A phenylalanine sits in a loop near the start of the target chain, a little ahead of a run of β-strands. It marks one end of the binding site on this piece of an RHS repeat protein from Photorhabdus.

The target: MENFDPKFYQHTPTVNVQDNRGLTIRDINFRRSTASGTTDTLITRHLYDTRGHLIQSIDPRLYEAKQKDNTIKPNFLWQYDLTGNILCTESADAGRTVTLNDIESRLILTVTATGARQTRQYEAPSLPGRLLSVTEQPEGKTPRITEHLIWPRIRQQ

The starting design, a 66-residue minibinder: EPIIKFKRAHPGFVTPEMLSLAVPDDDDDDDDDDDDYDEIFYVTMIFPLPGGGTLRVTFQLTVRRR

Structure prediction before any mutation:
Amino acid sequence: MENFDPKFYQHTPTVNVQDNRGLTIRDINFRRSTASGTTDTLITRHLYDTRGHLIQSIDPRLYEAKQKDNTIKPNFLWQYDLTGNILCTESADAGRTVTLNDIESRLILTVTATGARQTRQYEAPSLPGRLLSVTEQPEGKTPRITEHLIWPRIRQQ
Amino acid sequence: EPIIKFKRAHPGFVTPEMLSLAVPDDDDDDDDDDDDYDEIFYVTMIFPLPGGGTLRVTFQLTVRRR
């Protein structure tokens, strides 16, 4: 057994904590402030739903602020559909983005916090379902096609 | 996949304060009934060592919830 003094190393490790599903719920770091000589404990927290999907992440700064003001939102919030695709992402920095997927889990619609819309057009069901075009529409403006994709012929003789 | 070790680290590497930091606070569930349950966490700590290198300690932490 090594002569390890726990008081000397008490606030030195990086710490990862997982729940019983093996999902990371906390990352813990320590930072010594040179101005005050104190050690800050920095805990980043992750929350999951019962299906194991990540629904919230919050860093130590926002977590402390939220303790004083319940209206403060975490860094990220996610919502999912029944198949596990993202329906909504709320970012403290970027705002709310809504996404829709079709029954094959292909992205068909994105609406960002500014109200800008993006839609995607795919091949007919008799084909592999490859992306054909992307249409973008800034809020209050006319939609325009911003990408066209041309694919090689699929059938071979 | 997480690395799981069932043995506690030696006392010199894991203090009671460190263990309390690893355990999430109770949610707002004020369940005071007699149905205690165990909540299991897997904890990995990586200590920097004097002279370079690191010490990795991985253990299971079992928390009795009331």

That phenylalanine is the target's F4. The binder pairs its first strand with the target's T14 to N20 and sets a helix against the target's P13, R26 and F30. Every structure and binding effect here is computed, with nothing measured. Each mutant is built on the incumbent, the best design so far, and compared with it.

## Positions 23 and 41

What happens with V to A at position 23 and F to K at position 41? The modelled interface deteriorates sharply, and no reliable pose emerges. In the incumbent, the binder's loop residue V23 makes a backbone hydrogen bond to the target's R26, while its strand residue F41 rests on the target's V17 and I25. A charge on that greasy patch is the likelier culprit, but the mutations are not tested separately.

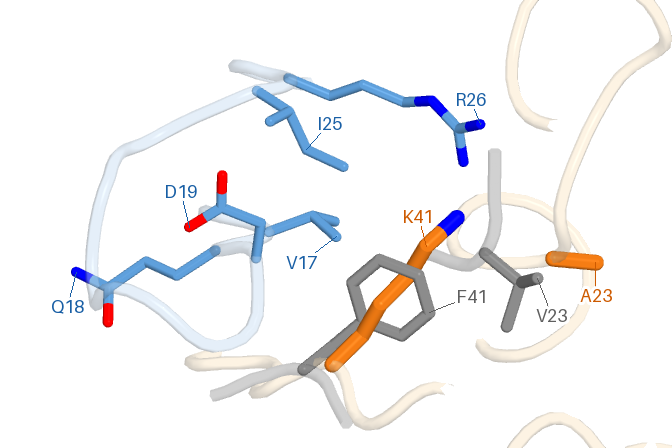
V to A at 23 and F to K at 41, near target V17, I25 and R26, with old side chains gray, new ones orange and the target blue. Each close-up shows one of several predicted models, with close polar atoms joined by dashes; the discussion ignores those that don't recur across predictions.

## Positions 13 and 42

How do F to Q at position 13 and Y to F at position 42 fare? They come out behind in the prediction. Binder loop residue 13 trades the target's F4 for Y9. Strand residue 42 keeps its backbone pairing with the target's Q18 but, without its hydroxyl, stops touching D19 and N20. The binder's P48 also leaves the target's T12. Either mutation could be responsible.

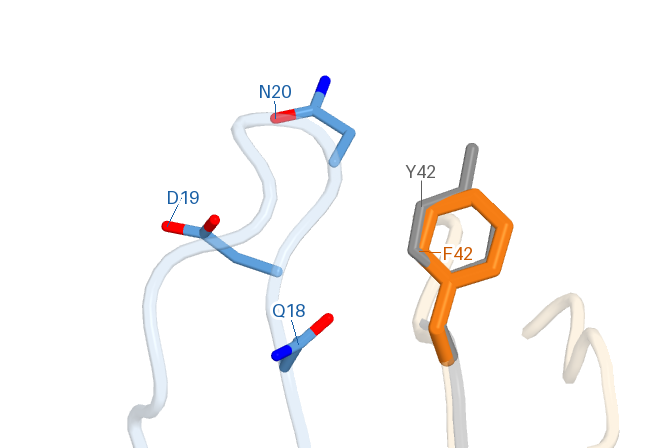
Y to F at 42, beside target Q18, D19 and N20.

## Position 13

And F to I at position 13, alone? The prediction is essentially unchanged. The binder's loop loses its contact with the target's F4, and its P48 again leaves T12, so both contacts seem dispensable at this stage. The starting design stays.

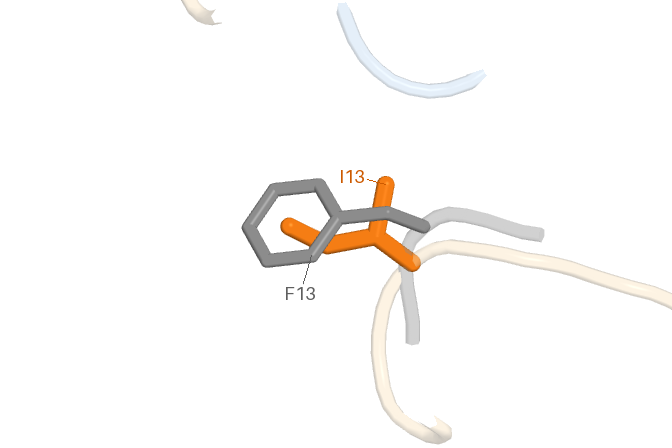
F to I at 13, with the old binder laid onto the new pose.

## Positions 2 and 46

What about P to T at position 2 with I to R at position 46? The pair is computed to be neutral and is not kept. Binder residue 2 has no lasting target contact in either form. Strand residue 46 holds the target's T14 through backbone hydrogen bonding, which arginine preserves. New contacts, from the binder's F13 to the target's P6 and from its F47 to F4, bring no clear benefit.

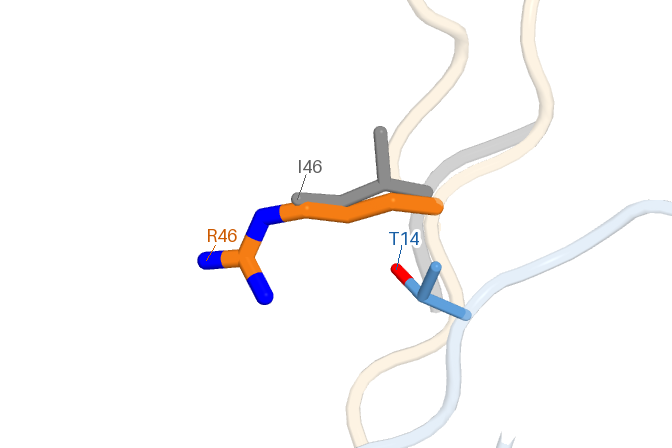
I to R at 46, opposite target T14.

## Position 48

Does P to E at position 48 matter? The modelled interface is about as good as before, and the incumbent stays. The binder's proline, late in the first strand, lies against the target's T12, whereas glutamate only grazes Y9. This again suggests that the T12 contact contributes little.

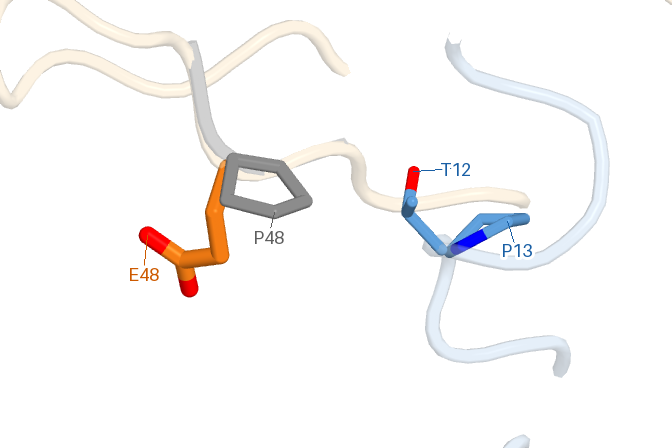
P to E at 48, near target T12 and P13.

## Positions 25 and 28

What comes of D to P at position 25 and D to E at position 28? A predicted gain, and this mutant becomes the incumbent. Both lie in the binder's acidic loop. Residue 25 goes from brushing the target's R26 and Y63 to brushing only R26, and residue 28 makes no stable contact either way. Proline might stiffen the loop, but the contacts don't explain the gain, and neither mutation can claim it alone.

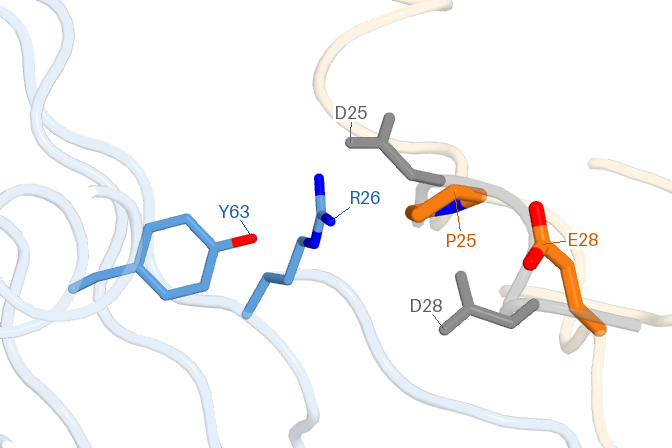
D to P at 25 and D to E at 28, with target R26 and Y63.

## Position 22

How does A to M at position 22 turn out? It is computed to be favorable and joins the incumbent. From the binder's helix, alanine hardly reaches the target's V17, R26 and I28. Methionine settles onto V15 and V17, probably covering nonpolar surface that a methyl group cannot.

Other contacts shift too. The binder's F13 leaves the target's F4, touches K7 and makes a backbone hydrogen bond to Q10. Its L21 gains the target's I43, while its M18 gives up Q10 and P13.

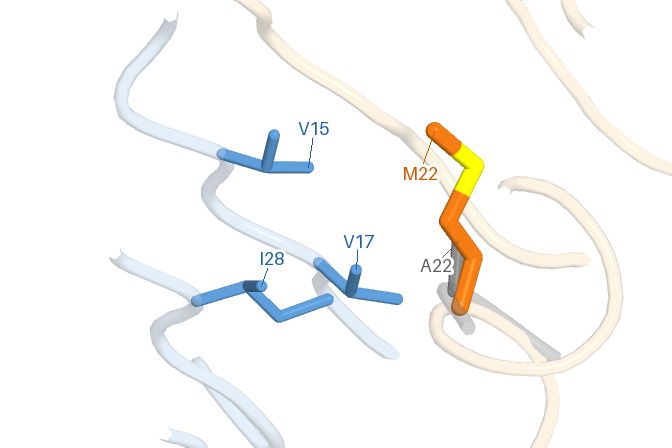
A to M at 22, by target V15, V17 and I28.

## Position 20

What does S to W at position 20 do? The modelled interface deteriorates. Either side chain on the binder's helix only skims the target's R26, so the large ring adds no packing. Elsewhere, the binder's F47 loses the target's P6 and its P50 loses F4, possibly because the bulk shifts the fit.

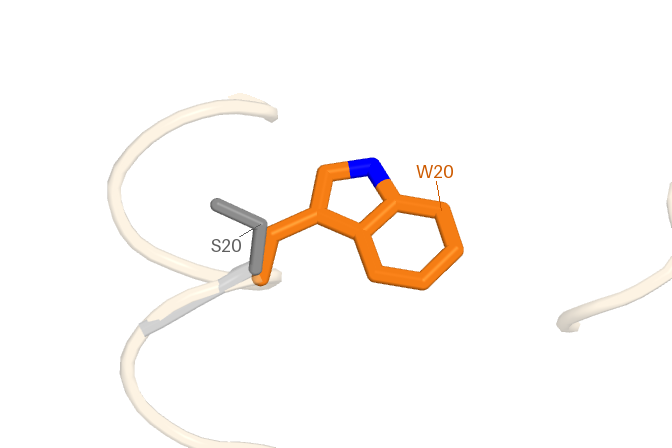
S to W at 20 on the binder.

## Position 15

And T to Q at position 15? The predicted loss is large, with no dependable pose left. The binder's threonine sits in the loop before the helix, against the target's Q10. Short, branched threonine often stabilizes the start of a helix, and the longer glutamine may fail at that job or fit poorly here.

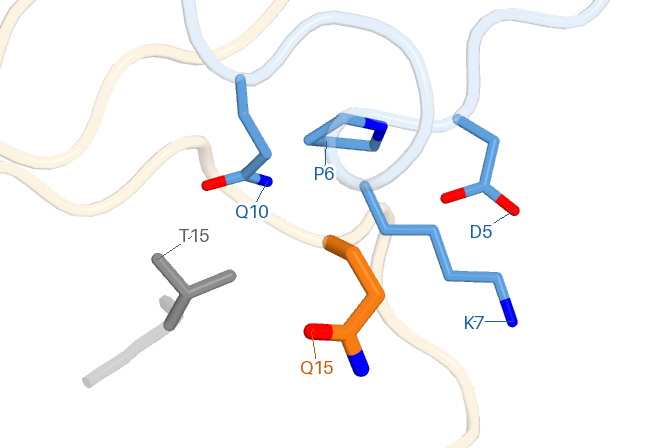
T to Q at 15, laid onto the earlier design's pose, near target D5, P6, K7 and Q10.

## Position 47

What follows from F to R at position 47? The mutant comes out far behind in the prediction. The binder's strand residue F47 nestles among the target's F4, P6, Y9 and P13, and arginine keeps only P13. The binder's F13 also loses the target's K7 and Q10, and its P50 loses F4. A flexible, charged side chain seems a poor partner for this cluster of rings.

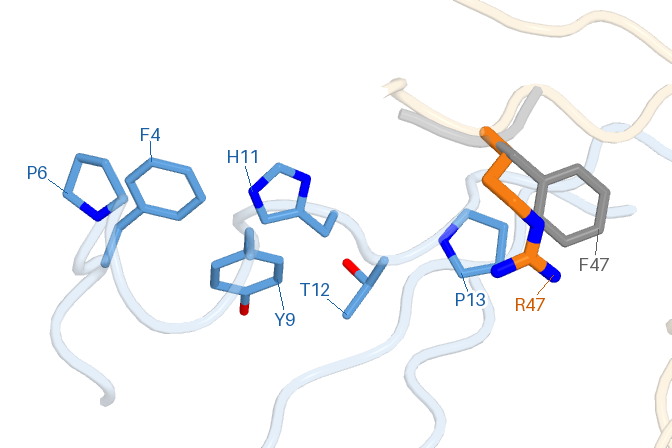
F to R at 47, among target F4, P6, Y9 and P13.

## Position 46

How does I to H at position 46 compare? It is computed to be unfavorable. Backbone pairing with the target's T14 survives, but the binder's F13, F47 and P50 lose the target's K7, P6 and F4, respectively. Arginine was tolerated here in an earlier double mutant, so polarity alone is an unlikely cause. Histidine may subtly disturb the strand.

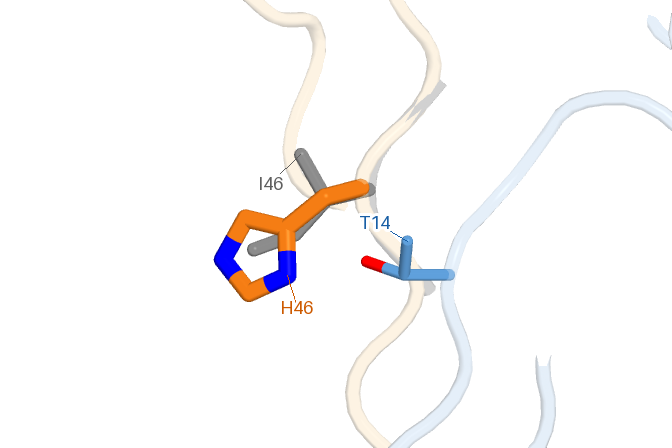
I to H at 46, opposite target T14.

## Position 23

What is the effect of V to E at position 23? A predicted loss. In this incumbent, the binder's valine has only a glancing contact with the target's R26, and glutamate gets no further despite its complementary charge. The binder's F41 even gains the target's D19, so the contacts leave the decline unexplained.

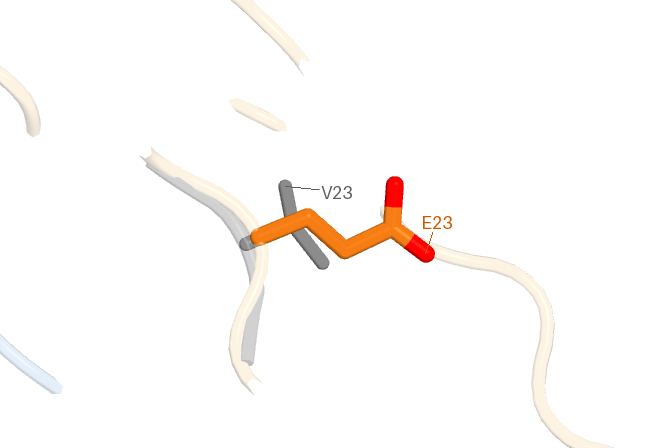
V to E at 23 in the binder's loop.

## Positions 18 and 47

Where do M to T at position 18 and F to V at position 47 lead? The modelled interface deteriorates badly. Binder helix residue 18 lets go of the target's F30, as does the nearby L21. Valine at 47 scarcely reaches the target's P13 and misses the other rings. The binder's F13 loses the target's K7 and Q10, although its P48 gains H11. Both side chains shrink, and both may contribute.

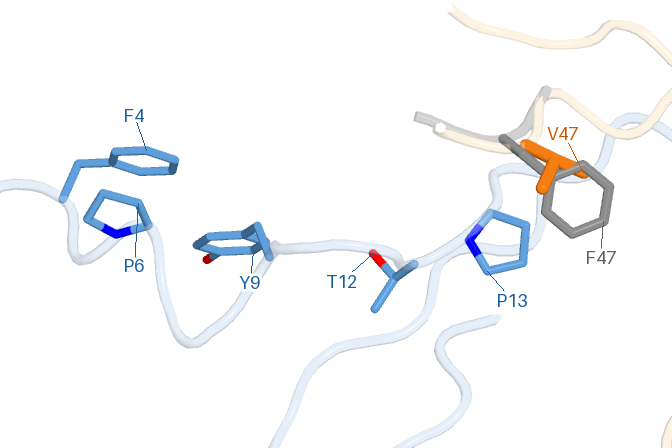
F to V at 47, facing target F4, P6, Y9 and P13.

## Positions 42 and 47

What about Y to Q at position 42 with F to I at position 47? Together they are computed to be strongly unfavorable. Binder residue 42 still pairs with the target's Q18 but loses D19 and N20, while isoleucine at 47 retains only F4. The binder's F13 loses the target's P6, K7 and Q10, and its P48 gains H11. The blame cannot be divided, but the contacts suggest that nonpolar character alone does not replace the ring at 47.

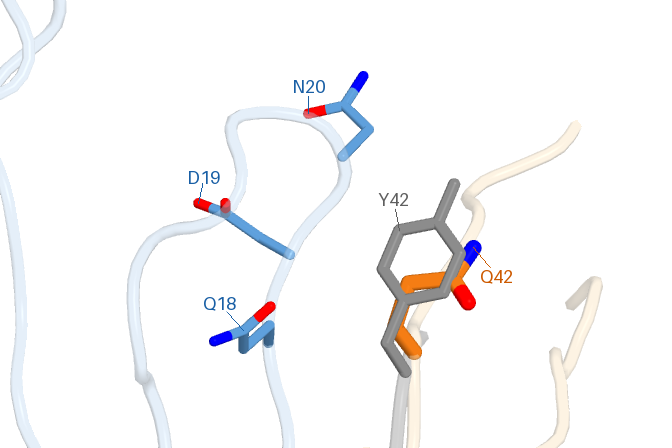
Y to Q at 42, beside target Q18, D19 and N20.

## Positions 13 and 51

How do F to I at position 13 and G to A at position 51 perform? This mutant falls behind in the prediction. Binder residue 13 exchanges the target's P6, K7 and Q10 for F4, while loop residue 51 makes no lasting contact either way. The binder's L49 and P50 lose the target's F4 and its F47 loses P6, though its L55 gains M1. Isoleucine at 13 was neutral earlier, so either F13 now matters more or the loop needs glycine's flexibility.

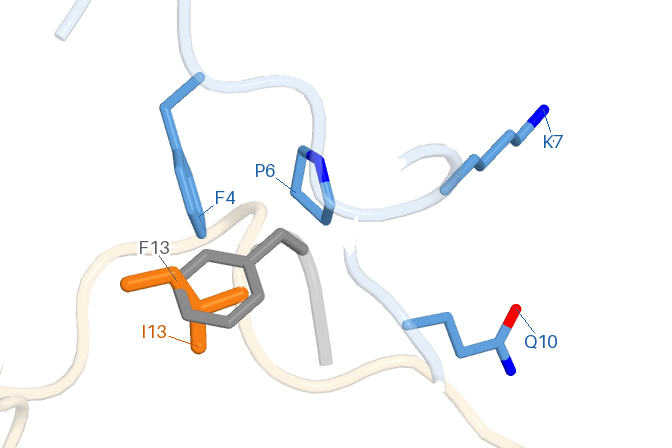
F to I at 13, near target F4, P6, K7 and Q10.

## Position 44

Does T to Q at position 44 make a difference? The prediction stays level, and the mutation is not kept. This binder strand residue pairs with the target's N16 through its backbone, which glutamine does equally well.

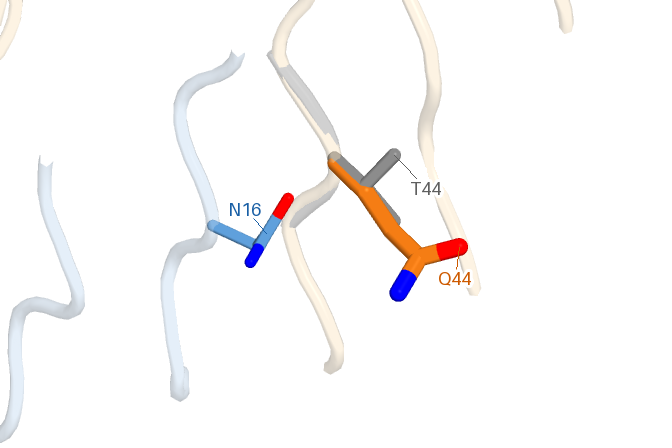
T to Q at 44, opposite target N16.

## What this target wants

The best design carries A to M at position 22, D to P at position 25 and D to E at position 28. It comes out far ahead of the start in the prediction, with a confidently modelled interface.

Its sequence: EPIIKFKRAHPGFVTPEMLSLMVPPDDEDDDDDDDDYDEIFYVTMIFPLPGGGTLRVTFQLTVRRR

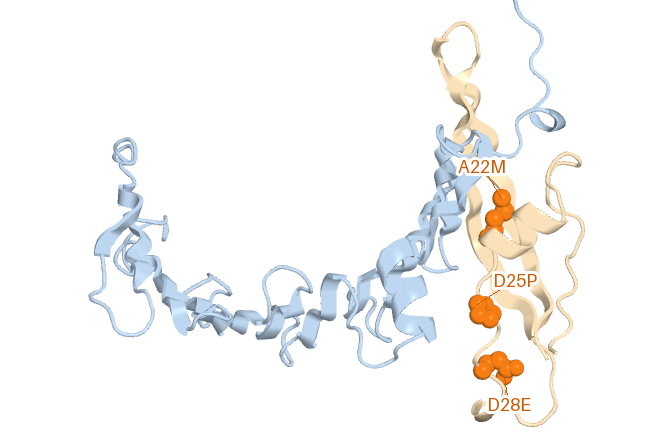
The final complex, with the target pale blue, the binder pale orange and the changed side chains as orange spheres.

The predictions favor a binder strand whose residues 40, 42, 44 and 46 pair by backbone with the target's N20, Q18, N16 and T14. Between them, the binder's nonpolar F41, V43 and M45 cover the target's P13, V15, V17 and I25. The helix extends that cover, with a long nonpolar side chain at 22 reaching the target's V15 and V17, and the binder's M18 and L21 lying on F30.

At binder position 47, the models prefer phenylalanine, which spans the target's F4, P6, Y9 and P13. Every mutant replacing it shows a large predicted loss. They also favor keeping the binder's T15 and V23, and the P25 and E28 pair. The case for its F13, M18, F41 and Y42 is less certain, since their predicted losses come from double mutants.

Binder positions 44 and 48 appear to have some freedom. The predictions argue against tryptophan at 20, histidine at 46 and, more tentatively, charged or smaller side chains where the binder covers the target's nonpolar patches.